# Side-chain changes in a minibinder against a response regulator receiver protein

The starting design was a 64-residue minibinder that rested two helices against a largely helical face of a response regulator receiver protein from Candidatus Halobonum tyrrellensis.

Target sequence: MLIVDDDPGVRDLHAAFLDPDYRVVTADTGDRALDLFDATVDVVLLDRQLGRSTGREVLDRIRDRGFDCRVAMVSALPFDADVADAPIDDYLTKPVSREQLAGTVDRLLARDGRGRRRTGRSDPSAR

Starting binder sequence: QLSLDEPYEIEIELASGEIERYYISYREGFRLIRRLRRRGEISRESKFAFLDIYAMIYAEERRR

Computed backbone of the complex, before any changes:
């Protein structure tokens, strides 16, 4: 899976939340994300604001290349009209807890068994 | 009210079950946790317990 976020603290924290249950690659720019992207990427955690570009622009380029990965946007901005028609699978508002992040990744992976590992100790009492 | 840069007594359980205590900041602790994880030396539970606290402090500091 791929994490795209220009904030090194957020990027490192989210990667640490998911390690070792998931194989995580990180990118700090949209251009770097697209360079790392290939057909083996199953889930993308995509920041909406990426300095000189936007997560929406990166998403549009991913879809234009014919990739069908699952995408969750992860942003300090609330869900709004600018992303309402974006081809994303989920939207998370920062700050994101470990449980929220892992729960979202598990749901996005569950449909095709790809990346299935002992992810999760879903805590039934927390739900 | 916790800070990323002030030192605290932080307990870490190793994969061996051994408990180590450090007097370090949460920022230093995050680097330590990542290092211990690369070596396979930290317990899963201790890593996540630390990360949950670190994330809370990190989020609080970003609101400023």
């Amino acid at each position: 899976m791929l994490i795209v976020d220009d904030d090194p603290g957020v990027r490192d924290l989210h990667a640490a939340f998911l390690d070792p249950d998931y194989r995580v690659v990180t990118a700090d720019t949209g251009d770097r994300a697209l360079d790392l992207f290939d057909a083996t990427v199953d889930v993308v955690l995509l920041d909406r604001q990426l300095g000189r570009s936007t997560g929406r622009e990166v998403l549009d380029r991913i879809r234009d290349r014919g990739f069908d990965c699952r995408v969750a946007m992860v942003s300090a901005l609330p869900f709004d009209a600018d992303v309402a028609d974006a081809p994303i699978d989920d939207y998370l508002t920062k700050p994101v807890s470990r449980e929220q992040l892992a729960g979202t990744v598990d749901r996005l992976l569950a449909r095709d068994g790809r990346g299935r590992r002992r992810t999760g100790r879903s805590d039934p009492s927390a739900r | 009210q916790l800070s990323l840069d002030e030192p605290y007594e932080i307990e870490i359980e190793l994969a061996s079950g051994e408990i180590e205590r450090y007097y370090i900041s949460y920022r230093e602790g995050f680097r330590l946790i990542r290092r211990l994880r690369r070596r396979g030396e930290i317990s899963r539970e201790s890593k996540f317990a630390f990360l949950d606290i670190y994330a809370m402090i990190y989020a609080e500091e970003r609101r400023r």

Binder Phe30, on the first helix, and Leu51 and Ala55, on the second, covered a nonpolar patch formed by target Leu13, Ala16 and Phe17. Around it, charged binder side chains paired with target Asp7, Asp12, Asp19, Asp21 and Arg98.

All structures and outcomes here are computational predictions, presumably reasonable estimates but not measured results. Each trial altered the best binder so far, called the template, and was compared with it.

## Trial 1: serine 16 to asparagine

Binder Ser16 lay in a loop, without lasting target contact. Changing it to asparagine left the modelled interaction essentially unchanged, and the template was kept. Asn16 also stayed clear of the target, which probably explains the indifference.

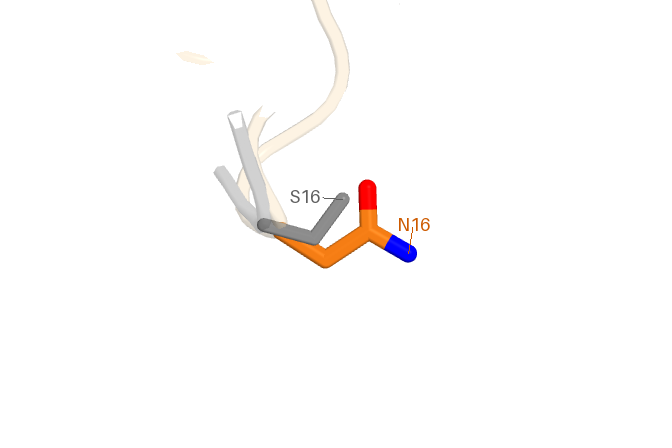
Serine 16 to asparagine, with the old side chain gray and the new one orange; target residues, blue in close-ups, are too distant to appear. Only one of the repeated predictions is pictured each time, with dashes for its possible hydrogen bonds; a bond that most other predictions lack is treated as absent in the text.

## Trial 2: leucine 51 to tyrosine, tyrosine 58 to threonine

On the second helix, Leu51 lay against target Ala16 and Phe17, while Tyr58 touched target Gly9 and hydrogen-bonded to Asp7. The pair of changes was expected to hurt greatly and was dropped. No reliable binding arrangement emerged. Tyrosine may have crowded the central patch, or threonine may have been too short to reach Gly9.

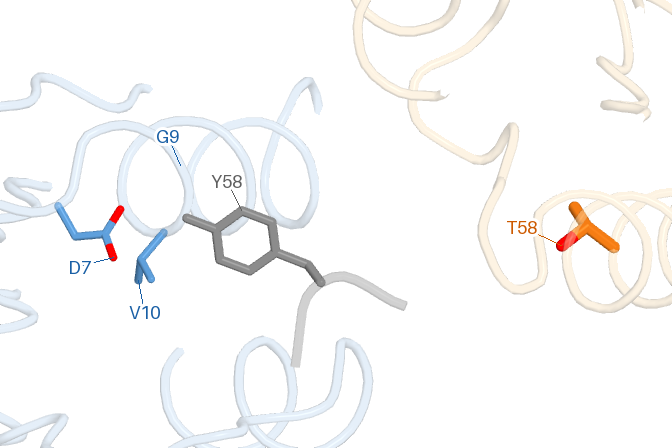
Tyrosine 58 to threonine, overlaid on the earlier pose, with target Asp7, Gly9 and Val10.

## Trial 3: leucine 51 to isoleucine

This change rebranched the side chain facing target Ala16 and Phe17 without altering its size. The modelled interaction became much weaker, so Leu51 stayed. The binder could no longer be placed with confidence. Isoleucine branches next to the backbone and suits helices less well, suggesting that shape mattered here as well as hydrophobicity.

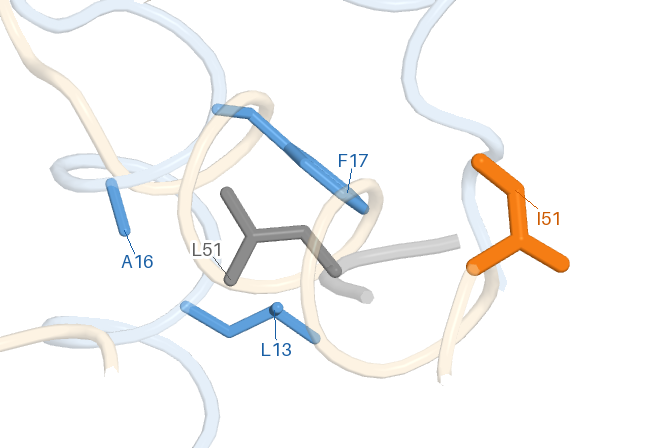
Leucine 51 to isoleucine, overlaid on the earlier pose, with target Leu13, Ala16 and Phe17.

## Trial 4: phenylalanine 30 to glutamine, arginine 37 to serine

On the first helix, Phe30 covered target Asp12, Leu13 and Ala16, and Arg37 formed a salt bridge with target Asp19 while touching Pro20. Together the changes were expected to hurt severely, and neither was retained. The binder's position became uncertain. Losing the aromatic cover, the charge pair or both could have been responsible.

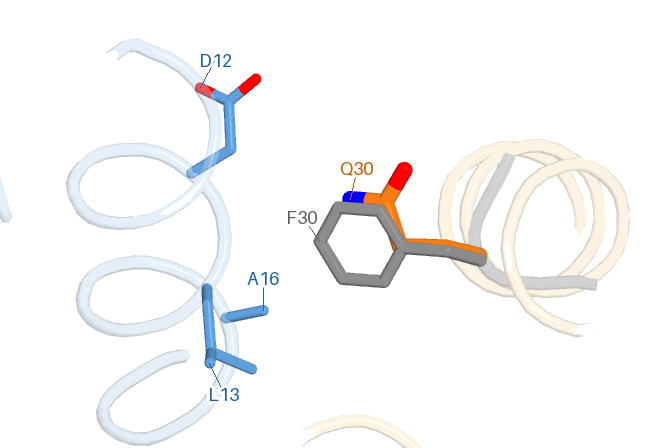
Phenylalanine 30 to glutamine, overlaid on the earlier pose, with target Asp12, Leu13 and Ala16.

## Trial 5: aspartate 52 to glutamate

Asp52, on the second helix, formed a salt bridge with target Arg98. Lengthening it by one carbon made the modelled interaction far weaker, and the template stood. No dependable pose was found. Since the charge was preserved, the longer side chain may have met Arg98 poorly or come too near the target's negative Glu99.

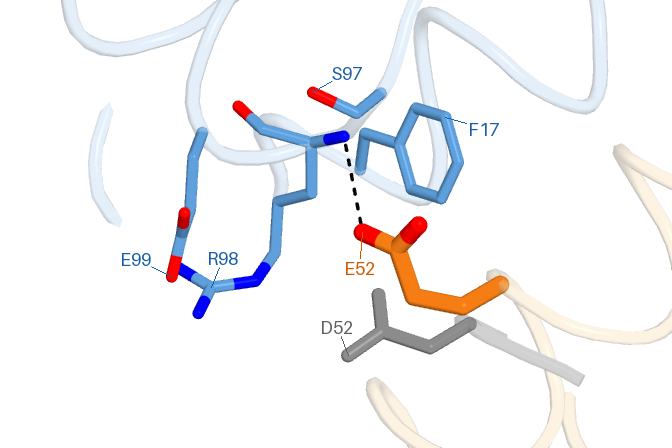
Aspartate 52 to glutamate, with target Phe17, Ser97, Arg98 and Glu99.

## Trial 6: phenylalanine 30 to leucine, phenylalanine 48 to tyrosine

Phe30 rested on target Asp12, Leu13 and Ala16, and Phe48, on the second helix, on target Phe17 and Arg98. A much weaker modelled interaction followed, and both changes were discarded. The complex lacked a trustworthy arrangement. Leucine may have covered too little surface, or the added hydroxyl may have fitted badly.

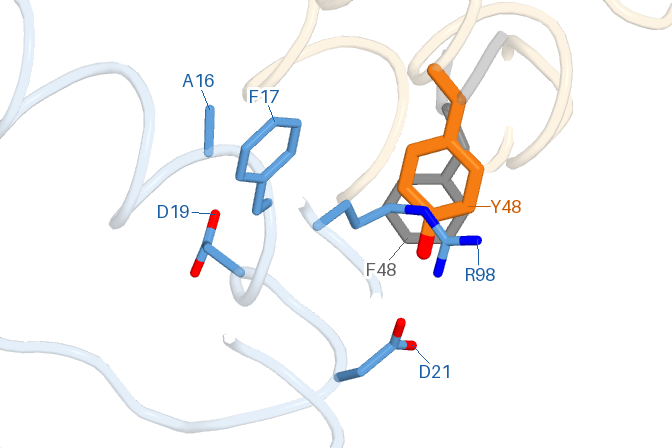
Phenylalanine 48 to tyrosine, with target Ala16, Phe17, Asp19, Asp21 and Arg98.

## Trial 7: lysine 47 to tyrosine

Lys47, on the second helix, held target Asp19 through a salt bridge and a hydrogen bond to its backbone. Tyrosine was expected to help, and this variant became the template.

Tyr47 hydrogen-bonded to the backbone of target Ala16 and lay against Ala16 and Pro20. Binder Arg34 moved its salt bridge from target Asp12 to Asp19 and gained contact with Ala16, while binder Phe48 shifted from target Phe17 to Pro20. The ring probably helped by covering nonpolar surface while still offering a hydrogen bond, with Arg34 taking over the charge pair.

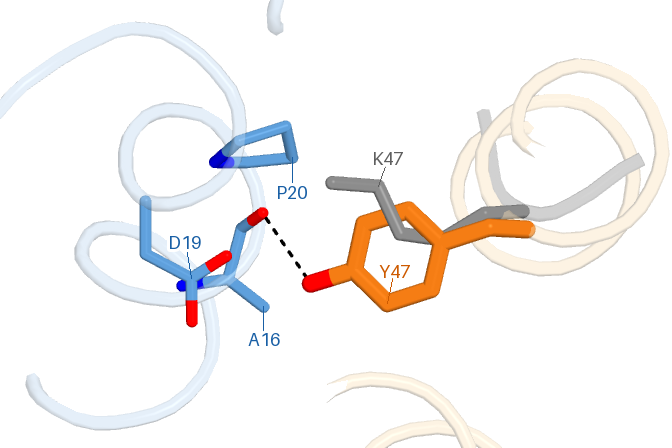
Lysine 47 to tyrosine, with target Ala16, Asp19 and Pro20.

## Trial 8: arginine 44 to glutamine

Arg44, on the second helix, had been seen pairing with target Asp21. With glutamine the modelled interaction grew weaker, so arginine remained. Gln44 made no persistent target contact, suggesting that the shorter, neutral side chain gave up an attraction and supplied nothing in return.

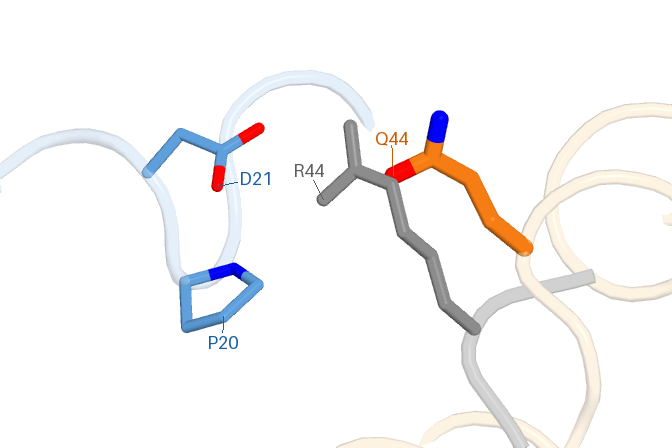
Arginine 44 to glutamine, with target Pro20 and Asp21.

## Trial 9: phenylalanine 48 to asparagine, tyrosine 58 to leucine

In the template, Phe48 touched target Pro20 and Arg98, and Tyr58 touched target Gly9 and Val10. The modelled interaction became stronger, and both changes were carried forward.

Asn48 kept only the Arg98 contact, whereas Leu58 reached target Leu13 as well as Gly9 and Val10. Binder Arg38 gained a salt bridge to target Asp19, and binder Tyr47 lost touch with Pro20. Leucine may have extended the nonpolar seam, and asparagine may have suited its charged neighbor, but their contributions could not be separated.

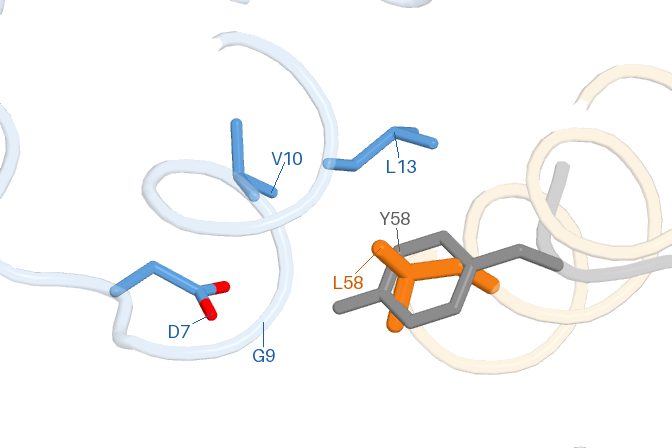
Tyrosine 58 to leucine, with target Asp7, Gly9, Val10 and Leu13.

## Trial 10: phenylalanine 30 to glycine, leucine 51 to isoleucine

Both positions faced the target's central patch, Phe30 at Asp12, Leu13 and Ala16, and Leu51 at Ala16 and Phe17. The combination was expected to hurt badly and was not adopted.

Ile51 kept leucine's partners, but Gly30 had no stable contact. Binder Arg34 lost a hydrogen bond to the target's Asp12 backbone, and binder Ala59 left target Pro95. Glycine probably opened a gap and loosened the helix, although isoleucine had already been costly alone.

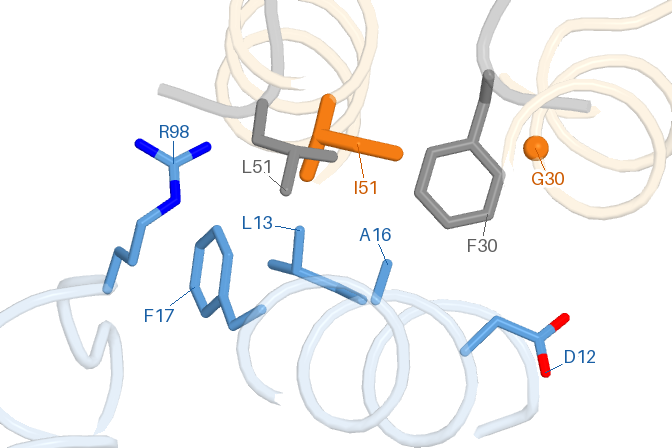
Leucine 51 to isoleucine and phenylalanine 30 to glycine, with target Asp12, Leu13, Ala16, Phe17 and Arg98.

## Trial 11: tyrosine 54 to glutamine, arginine 62 to leucine

On the second helix, Tyr54 grazed target Leu13, and Arg62 lay against target Asp7 in a salt bridge. The modelled interaction weakened sharply, leaving the template in place.

Gln54 still brushed Leu13, while Leu62 only skimmed target Lys94. Binder Tyr26 and Tyr47 gained contacts with target Gly9 and Pro20, respectively, but binder Arg34 and Arg38 lost contacts along the stretch from target Asp12 to Asp19. Losing the Asp7 charge pair was a plausible cause, though it was not tested alone.

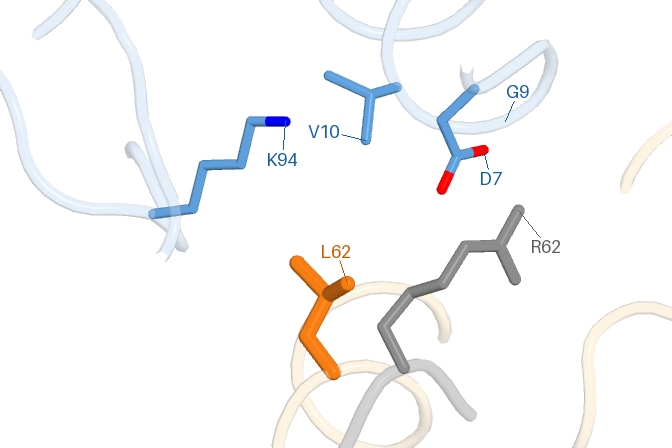
Arginine 62 to leucine, with target Asp7, Gly9, Val10 and Lys94.

## Trial 12: arginine 37 to phenylalanine, arginine 44 to methionine

By this stage, Arg37 touched only target Pro20, and Arg44 had no lasting partner. The two changes were expected to help and entered the template.

Phe37 lay against target Asp19 and Pro20, Met44 reached Pro20, and binder Tyr47 regained its contact there. Binder Arg34 lost its hydrogen bond to the target's Asp12 backbone, and binder Arg38 its bridge to Asp19. Enclosing the proline in nonpolar side chains probably outweighed those losses. Unlike glutamine earlier, methionine supplied a contact of its own.

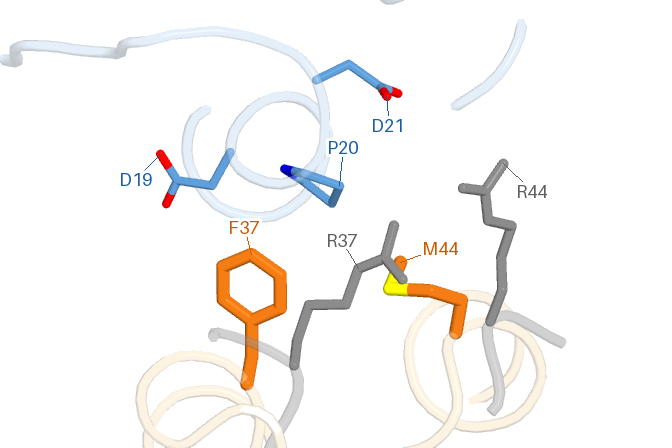
Arginine 37 to phenylalanine and arginine 44 to methionine, with target Asp19, Pro20 and Asp21.

## Trial 13: tyrosine 47 to valine

Tyr47 hydrogen-bonded to the target's Ala16 backbone and leaned on Pro20. Valine made the modelled interaction much weaker and was rejected. The binder had no well-defined placement, probably because valine offered neither the reach nor the hydrogen-bond donor of tyrosine or the original lysine.

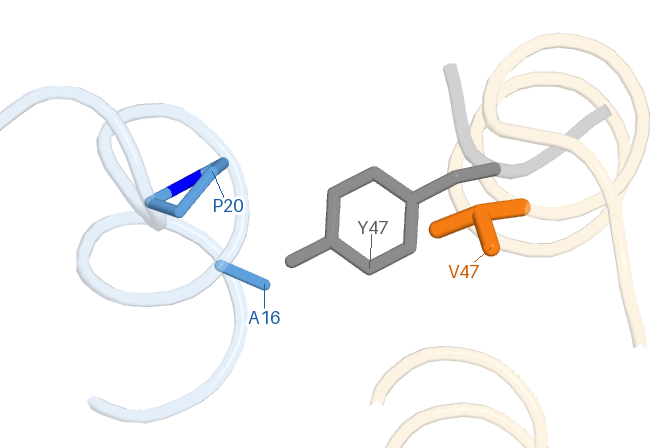
Tyrosine 47 to valine, with target Ala16 and Pro20.

## Trial 14: leucine 51 to methionine, leucine 58 to methionine

Leu51 contacted target Ala16 and Phe17, and Leu58 contacted target Gly9, Val10 and Leu13. Exchanging both was expected to hurt heavily, so the leucines stayed.

Met51 kept the same partners, Met58 lost Val10, and binder Phe37 lost target Asp19. These modest differences did not fully explain so large a decline. Flexible methionine may have fitted the surface less snugly.

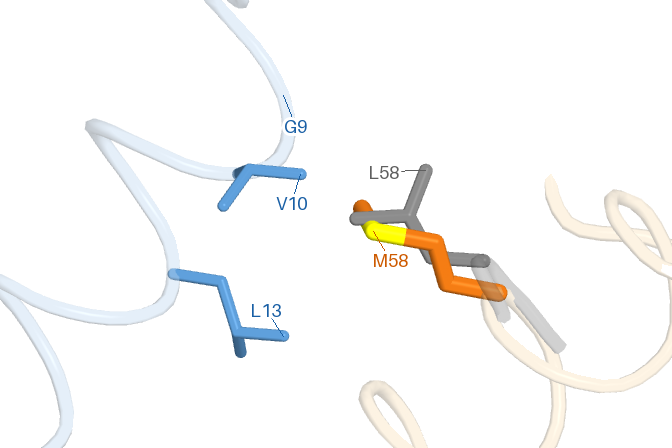
Leucine 58 to methionine, with target Gly9, Val10 and Leu13.

## Trial 15: phenylalanine 37 to leucine, tyrosine 47 to leucine

Both rings touched target Pro20, with Phe37 also meeting target Asp19 and Tyr47 bonding to the Ala16 backbone. With leucines, the modelled interaction was far weaker, and the template was unchanged. No credible pose remained. Hydrophobicity alone apparently could not replace the rings' broad faces, the hydrogen bond or both.

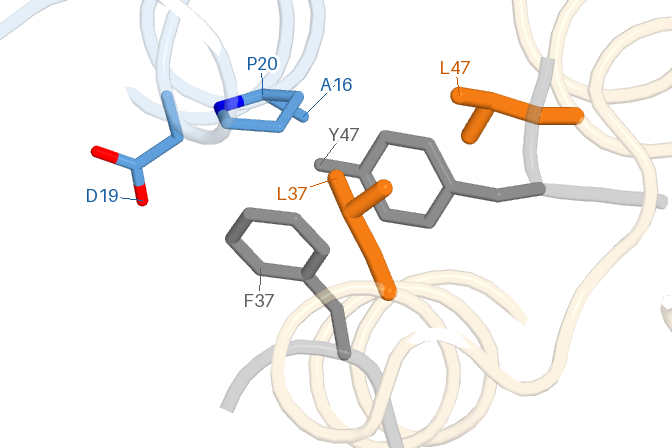
Phenylalanine 37 to leucine and tyrosine 47 to leucine, with target Ala16, Asp19 and Pro20.

## Trial 16: tyrosine 47 to phenylalanine, asparagine 48 to phenylalanine

Tyr47 engaged the target's Ala16 backbone and Pro20, while Asn48 touched target Arg98. These changes were expected to hurt substantially and were set aside.

Phe47 kept Pro20 but lacked the hydrogen bond, and binder Phe37 lost target Asp19. Phe48 touched target Phe17, Pro20 and Arg98, yet its wider reach did not compensate. The missing hydroxyl was a likely contributor, though the ring at position 48 may also have cost something.

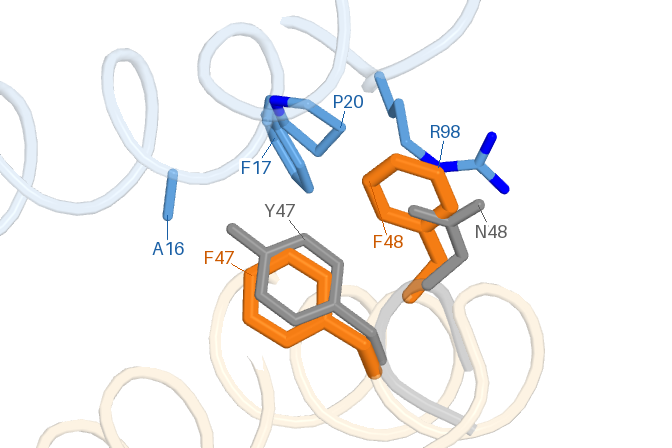
Asparagine 48 to phenylalanine and tyrosine 47 to phenylalanine, with target Ala16, Phe17, Pro20 and Arg98.

## Trial 17: phenylalanine 37 to arginine, asparagine 48 to phenylalanine

Phe37 rested on target Asp19 and Pro20, and Asn48 on target Arg98. Restoring the starting residues made the modelled interaction weaker, and neither was kept.

Arg37 only grazed Asp19 and Pro20, while Phe48 again reached target Phe17, Pro20 and Arg98. Looser cover at position 37 or an unfavorable fit at 48 could explain the decline.

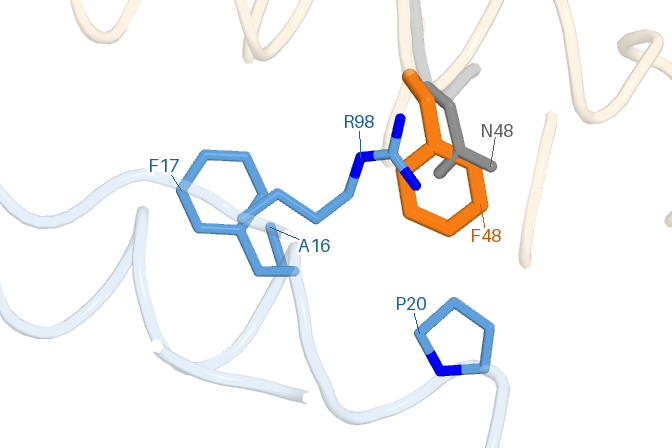
Asparagine 48 to phenylalanine, with target Ala16, Phe17, Pro20 and Arg98.

## The resulting design and the target's preferences

The best design came from trial 12 and carried Phe37, Met44, Tyr47, Asn48 and Leu58. Its modelled interaction was far stronger than that of the starting design, and its interface was predicted with confidence.

Final binder sequence: QLSLDEPYEIEIELASGEIERYYISYREGFRLIRRLFRRGEISMESYNAFLDIYAMILAEERRR

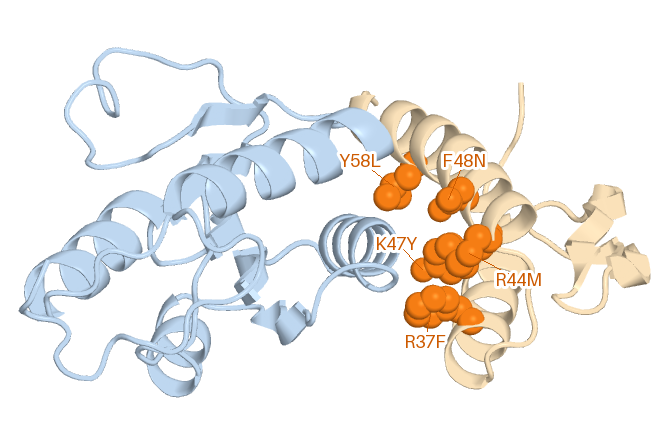
The whole final complex, with the target pale blue, the binder pale orange and side chains that differ from the start as orange spheres.

The predictions favored a closely fitted nonpolar center, with binder Phe30, Leu51 and Ala55 over target Leu13, Ala16 and Phe17, and Leu58 extending the cover to Gly9 and Val10. Around target Pro20 they favored Phe37, Met44 and especially Tyr47, which combined a ring with a hydrogen bond to the Ala16 backbone. Small, polar Asn48 appeared adequate beside target Arg98. At the rim, the preferred design paired binder Arg34 with target Asp19, Asp52 with Arg98, and Arg62 with Asp7.

The clearest changes to avoid, each tested alone, were isoleucine at binder position 51, glutamate at 52, valine at 47 and, less severely, glutamine at 44. Evidence from paired changes also argued against shrinking Phe30, removing the Tyr47 hydroxyl, neutralizing Arg62, restoring Phe48 or exchanging the interface leucines for methionines. On this surface, the predictions favored precise side-chain shape and length, and keeping the same charge or hydrophobicity was often not enough.